# Reading an antibody interface with YahA

The starting design is an antibody Fv that sits against YahA using loops from both chains.

Target sequence: MSKEIAVEILNQLGGNKFITMTGAKNFVWLENGGLIFKLPSNFACNGINLVKIELDPSDTYNVEFFKSRGTSLKSIASYTMIYCDQLQDIFTETTGLYTYL

Starting design: VH: QVQLVQSGAEVKKPGASVKVSCKASGYTFIVSNVHWVRQAPGQGLEWMGRIIYRKGTAKYAPRLQDRVTMTRDTSTSTVYMELSSLRSEDTAVYYCAREIIGPFDRDLYWGQGTTVTVSS VL: DVVMTQSPLSLPVTLGQPASISCKSSQSLLDKNGRIYVNWFQQRPGQSPRRLIYEASKRASGVPDRFSGSGSGTDFTLKISRVEAEDVGVYYCMQQSRGLSTFGQGTRLEIK

Modelled complex:
């Protein structure tokens, strides 16, 4: 169930095309429903290299973008109440990376 | 300074349809939601629905979903609300409100309102 | 559907005194990450509404700090620390959940 939510989030981001376009890697599913993954160094704007997407009981997502370096974790952007069909737009607007051709 | 300019007042007969436009000027914002809210004379606010501007997908209040359609034209920065099968109780001021979704905040801008009068 | 119930419906206030408006939801609006999607709006006579508060307690841009929002679960409050003449109008709470939004019935604030 929690893994299924994470798979659905990845599908809403674009699935394999998302991975190919962004270099997203090291996917982790969250027990309460969500997905964490990393981005390659210097791909995204503002040093973003870690993304966390959580399913909210309100049937929306909370999306947070981080710069992670060693033990340091800095929040670069944090969005609440994001609808599933806004996930790709929020990702591209924040990271500068396109999720499809 | 985002500004929302709505189309002008309309007078309609019962059973007709009305289509209200809401045009944004100033900055173009890709990630935004546009809500439609109406207010009958002397009454409170009623949420009608919202459209995700970029994707054009909408969700409507259950009470209105059979009669309301929201669309958008990204080339003109315009959102439309169409209400069909009009009744006298649809007489109201119709507002658009555009929510700009930022990375730590959300701003909401309102149009000036469009008066729709439904009378026989 | 989630129903938002405001009280009082009419609120006469002496200029310079505090004001408090209550809004109760028919269902809990608590988010497990601590966020609550309740908004407060002000509508001055003859004007479009404007948002004062979003996510229960965050002030919208340009809103004076005399306005504050609080609450969780089913009980939400808008407070004005010192009422000014320009605060006359109708105040609405609104919830957002599962892609739907609903307004309270409104509270008319008047200077007595």

All structures and effects here are computed predictions, and no binding was measured. Numbering runs sequentially along each chain.

Heavy-chain CDR-H1 and CDR-H2 cover target Tyr83, Asp85 and the adjoining helix, while CDR-H3 lies along the strand from Ile76 to Tyr79. The light chain meets target Thr80, Met81 and the acidic turn from Asp56 to Asp59. Each mutant is made from the running best, initially this design.

## The helix and the acidic turn

Problem. What does histidine in place of heavy-chain Asn33 do?

Solution. It is predicted to weaken binding and is dropped. In CDR-H1, asparagine hydrogen-bonds to target Gln86, whereas histidine rests against Tyr83. The small amide seems to suit this spot better than a ring.

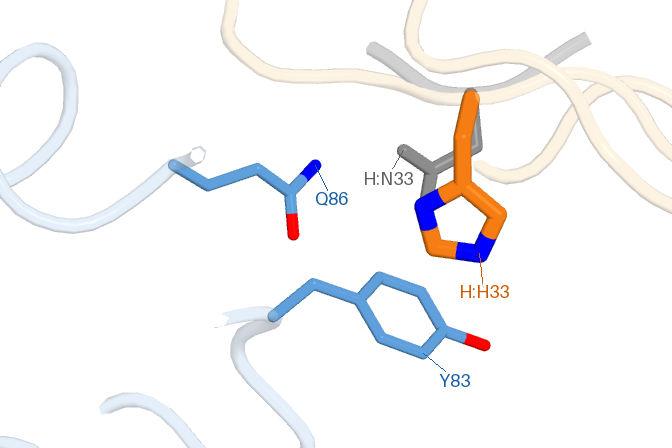
Histidine in place of heavy-chain Asn33 near target Tyr83 and Gln86, with the old side chain gray, the new orange and the target blue. In every panel, a dashed line is a polar contact in that particular model; a bond that most other predictions lack is treated as absent in the text.

Problem. How does the light chain fare with asparagine in place of Asp31, arginine in place of Lys32 and lysine in place of Arg98?

Solution. The mutant is predicted to be harmless but no better, so the starting design stays. Light-chain Asn31 turns a like-charge approach to target Asp56 into a hydrogen bond, and light-chain Arg32 adds packing against target Asn32 and Pro57. Light-chain Lys98 keeps the backbone bond to target Ser58. These contacts leave the lack of gain unexplained.

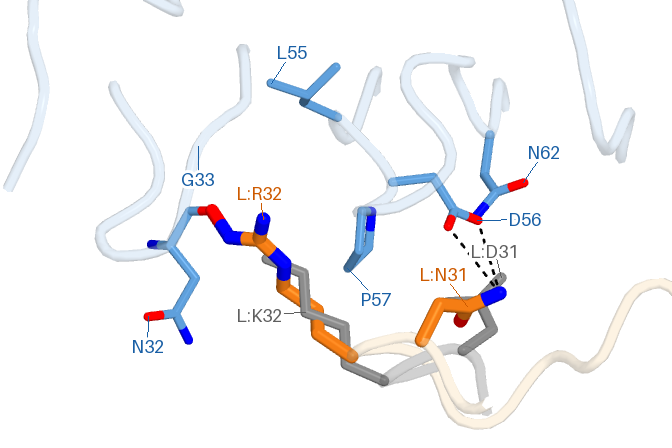
Asparagine and arginine in place of light-chain Asp31 and Lys32, near target Asn32, Asp56 and Pro57.

Problem. What follows from glutamine in place of Asp31, asparagine in place of Tyr37 and tyrosine in place of Gln96, all in the light chain?

Solution. This set is predicted to be very damaging and is discarded. The mutant cannot be placed reliably, so its contacts are unknown. It gives up the light-chain tyrosine that bonded to target Asp56 and Asn62 and lay against Ser58 and Met81, though any of the replacements could contribute.

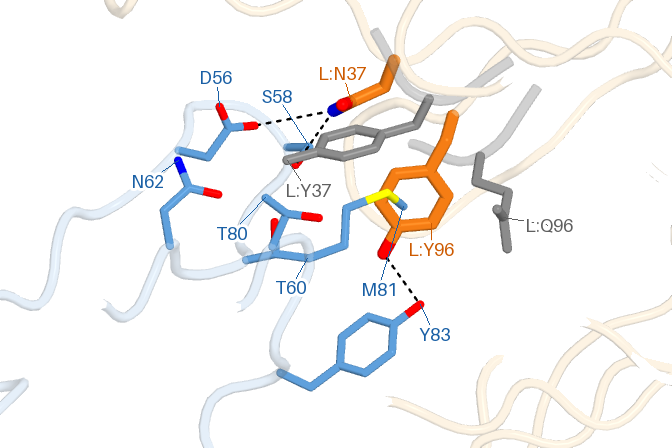
Asparagine and tyrosine in place of light-chain Tyr37 and Gln96, near target Asp56, Asn62 and Met81.

Problem. Suppose the light chain has histidine in place of Arg35, asparagine in place of Ser97 and lysine in place of Arg98. What happens?

Solution. Together they are predicted to strengthen binding, giving a new running best. In CDR-L3, Lys98 now forms a salt bridge with target Asp59 and bonds to the Pro57 backbone, while Asn97 only grazes the target. In CDR-L1, His35 adds contact with target Asn62 and Asn33 bonds to the target Leu55 backbone, although Tyr37 loses its bond to target Asp56. The same lysine made no salt bridge earlier, so its neighbours may matter.

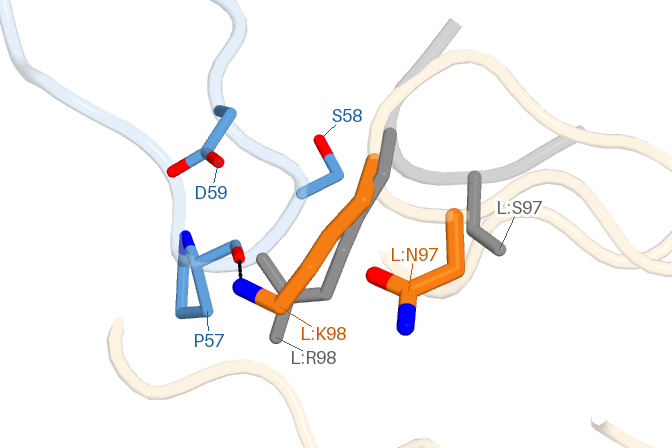
Asparagine and lysine in place of light-chain Ser97 and Arg98, near target Pro57, Ser58 and Asp59.

Problem. What about arginine in place of heavy-chain Ile30 with asparagine in place of light-chain Asp31?

Solution. The pair is predicted to be helpful and is carried forward. The isoleucine had no lasting contact, but arginine reaches target Glu93 on the helix to form a salt bridge. The asparagine bonds to target Asp56 and touches Pro57. Both changes suit an acidic surface, and neither is tested alone.

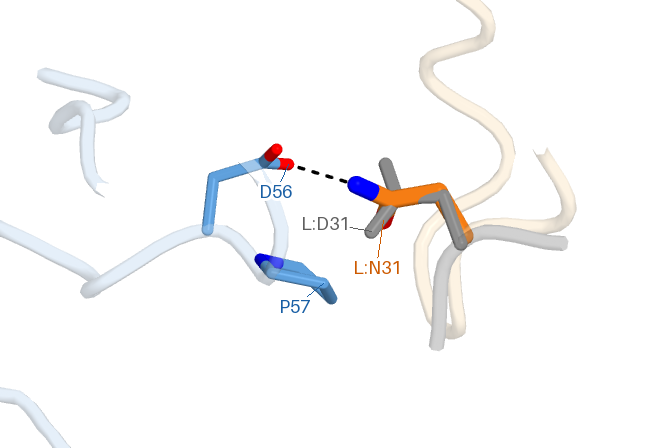
Asparagine in place of light-chain Asp31, near target Asp56 and Pro57.

## The strand and its neighbouring loops

Problem. How does binding respond to asparagine in place of heavy-chain Pro103 and glutamine in place of light-chain Tyr37?

Solution. Binding is predicted to weaken, and the running best stands. The asparagine bonds to the target backbone at Ile76 and Ser78 but loses proline's packing against Tyr79. Glutamine keeps only target Met81 among tyrosine's partners, and the light-chain Lys98 salt bridge disappears. The new hydrogen bonds apparently do not repay these losses.

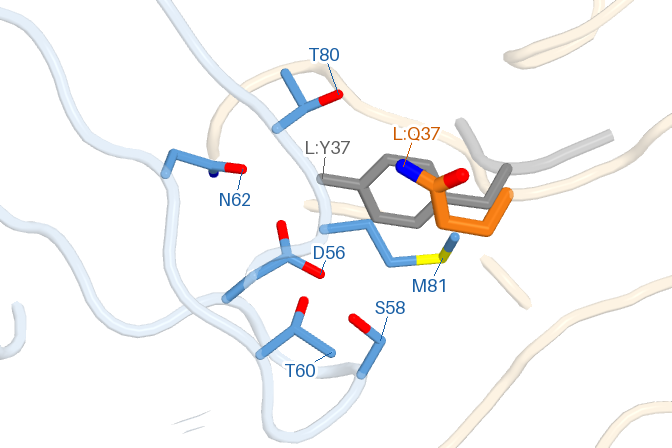
Glutamine in place of light-chain Tyr37, near target Asp56, Ser58, Asn62 and Met81.

Problem. What comes of proline in place of heavy-chain Gly102, serine in place of light-chain Asn97 and glutamine in place of light-chain Lys98?

Solution. The combination is predicted to be very harmful and is set aside. Neutral glutamine loses the salt bridge to target Asp59 and the bond to Pro57. The other two positions only skim the target before and after, though proline might strain CDR-H3.

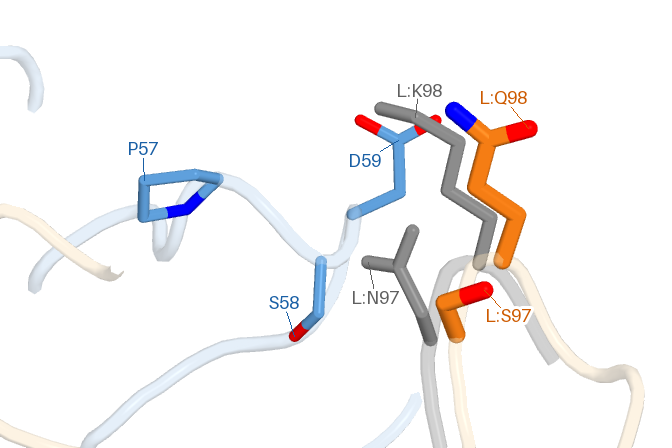
Serine and glutamine in place of light-chain Asn97 and Lys98, near target Pro57, Ser58 and Asp59.

Problem. And threonine in place of heavy-chain Arg30 with glutamine in place of light-chain Lys98?

Solution. This mutant is predicted to be damaging and is not kept. The salt bridges to target Glu93 and Asp59 both vanish, suggesting that neutral polar groups substitute poorly for positive charge at one or both sites.

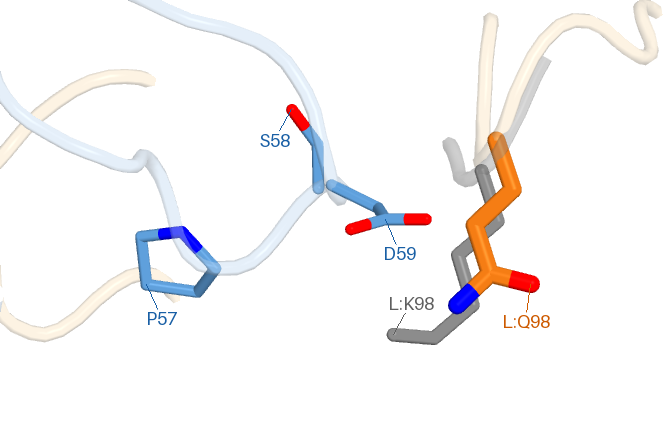
Glutamine in place of light-chain Lys98, near target Pro57, Ser58 and Asp59.

Problem. What is the effect of tyrosine in place of heavy-chain Arg50?

Solution. It is predicted to be harmful, so arginine stays. Either side chain in this CDR-H2 position lies against target Tyr83. Elsewhere, light-chain Asn31 loses its bond to target Asp56 and heavy-chain Arg106 gains contact with target Met81, leaving no clear cause.

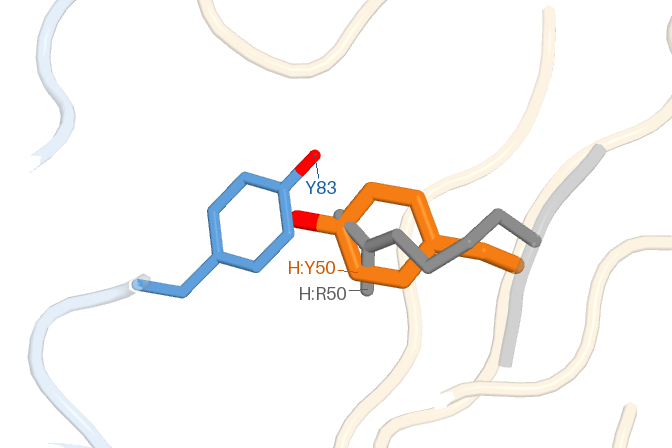
Tyrosine in place of heavy-chain Arg50, near target Tyr83.

Problem. How do tyrosine in place of heavy-chain Thr57 and serine in place of light-chain Tyr37 fare?

Solution. They are predicted to weaken binding greatly and are dropped. Threonine's hydrogen bond to target Asp85 becomes simple packing. The small serine touches target Met81 but misses Asp56, Ser58 and Asn62. CDR-H3 also loses some contact with target Ile76, Ala77 and Tyr79.

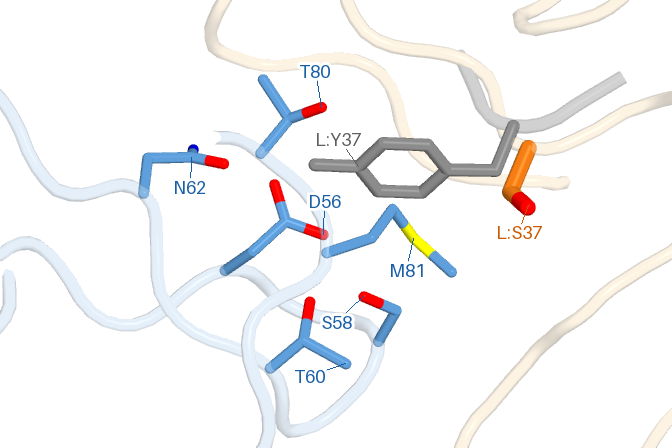
Serine in place of light-chain Tyr37, near target Asp56, Ser58, Asn62 and Met81.

Problem. What does threonine in place of light-chain Tyr37 do alone?

Solution. It is predicted to be very harmful, and tyrosine remains. Threonine retains target Met81 but loses the Asn62 hydrogen bond and the packing against Asp56 and Ser58. Light-chain Lys98 also releases the target Pro57 backbone. This isolated replacement suggests that a hydroxyl is not enough without the ring's reach and breadth.

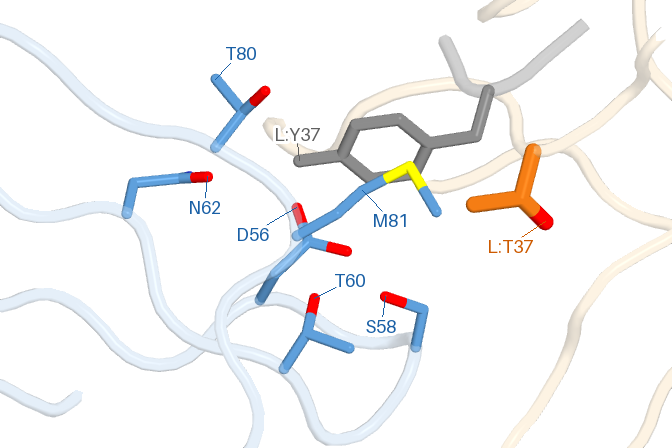
Threonine in place of light-chain Tyr37, near target Asp56, Ser58, Asn62 and Met81.

## The light-chain loops and CDR-H3

Problem. What happens with just arginine in place of light-chain Lys32?

Solution. It is predicted to be tolerated without gain, leaving the running best unchanged. Lysine by now only brushes target Asn32, and arginine finds no steady partner, so this position probably contributes little.

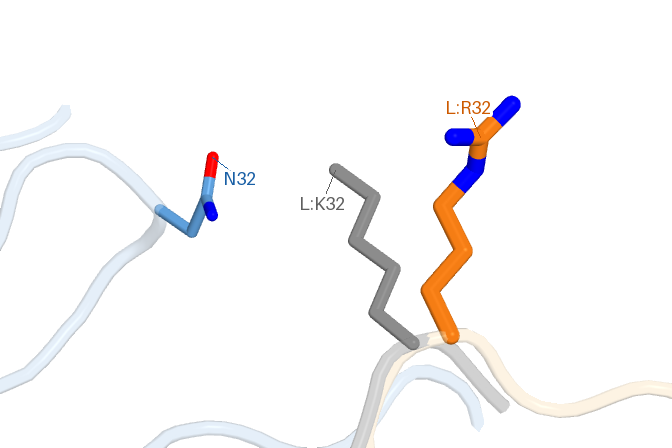
Arginine in place of light-chain Lys32, near target Asn32.

Problem. How does methionine in place of heavy-chain Gly102 fare?

Solution. It is predicted to be advantageous and joins the running best. Both residues make only glancing contact with target Ser78 and Tyr79, so contacts do not explain the gain. Replacing flexible glycine might steady CDR-H3 without the backbone restrictions of proline.

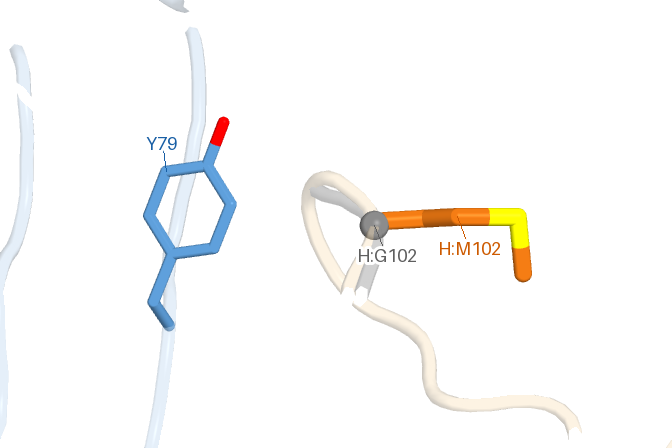
Methionine in place of heavy-chain Gly102, near target Tyr79.

Problem. What results from glutamate in place of light-chain Gln96 and glutamine in place of light-chain Lys98?

Solution. The pair is predicted to weaken binding and is left behind. Glutamate keeps the contact with target Met81. The new glutamine touches target Asp59 but loses lysine's salt bridge and its bond to Pro57. A more negative CDR-L3 plausibly suits the acidic turn less well.

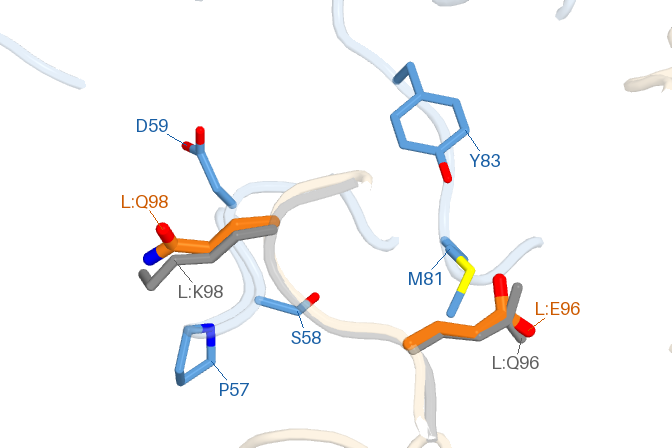
Glutamate and glutamine in place of light-chain Gln96 and Lys98, near target Pro57, Asp59 and Met81.

Problem. What about leucine in place of heavy-chain Arg30, proline in place of light-chain Asn31 and threonine in place of light-chain Tyr37?

Solution. This mutant is predicted to be severely damaging and is not adopted. Leucine forfeits the salt bridge to target Glu93, while proline preserves contact with Pro57. Threonine again keeps only its packing against target Met81 and, given its effect alone, could explain much of the loss.

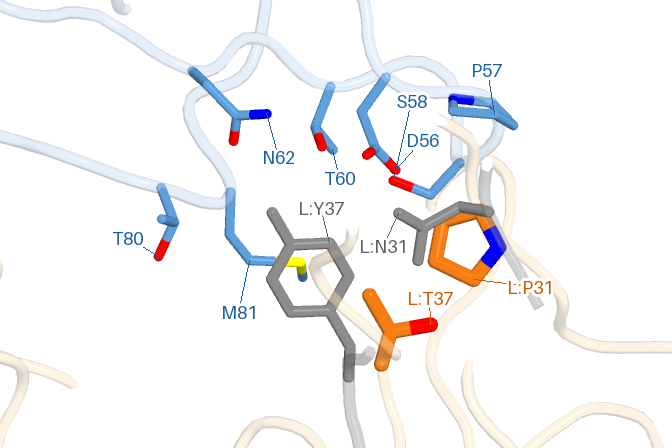
Proline and threonine in place of light-chain Asn31 and Tyr37, near target Asp56, Pro57, Asn62 and Met81.

## The whole interface

The overall best carries heavy-chain Arg30 and Met102 with light-chain Asn31, His35, Asn97 and Lys98. It is predicted to bind far better than the starting design, with a confidently modelled interface.

Final design: VH: QVQLVQSGAEVKKPGASVKVSCKASGYTFRVSNVHWVRQAPGQGLEWMGRIIYRKGTAKYAPRLQDRVTMTRDTSTSTVYMELSSLRSEDTAVYYCAREIIMPFDRDLYWGQGTTVTVSS VL: DVVMTQSPLSLPVTLGQPASISCKSSQSLLNKNGHIYVNWFQQRPGQSPRRLIYEASKRASGVPDRFSGSGSGTDFTLKISRVEAEDVGVYYCMQQNKGLSTFGQGTRLEIK

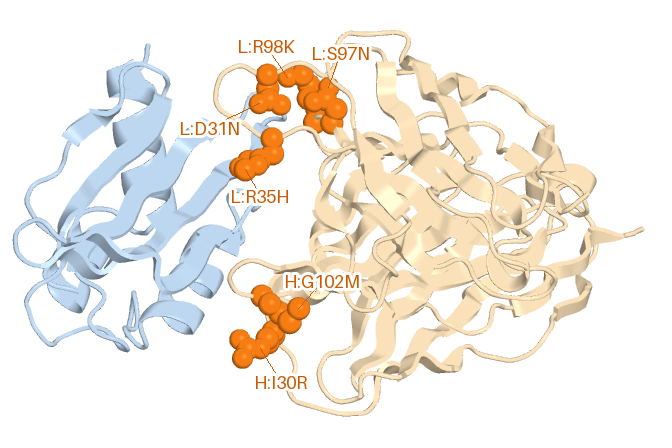
The final complex, with YahA pale blue, the binder pale orange and side chains that differ from the start as orange spheres.

The predictions most clearly favor light-chain Tyr37, whose ring spans target Asp56, Ser58 and Met81 while it hydrogen-bonds to Asn62. They also favor a small amide at heavy-chain 33 facing target Gln86, arginine over tyrosine at heavy-chain 50, and methionine over glycine at heavy-chain 102.

Combined replacements point to positive side chains at heavy-chain 30 and light-chain 98, opposite target Glu93 and Asp59, and a neutral amide at light-chain 31. Heavy-chain Ile101, Pro103 and Phe104 supply nonpolar packing along the target strand, and heavy-chain Thr57 bonds to target Asp85, though none is tested alone. Above all, the predictions argue against shrinking light-chain Tyr37, and more tentatively against removing the salt bridges or adding negative charge to CDR-L3.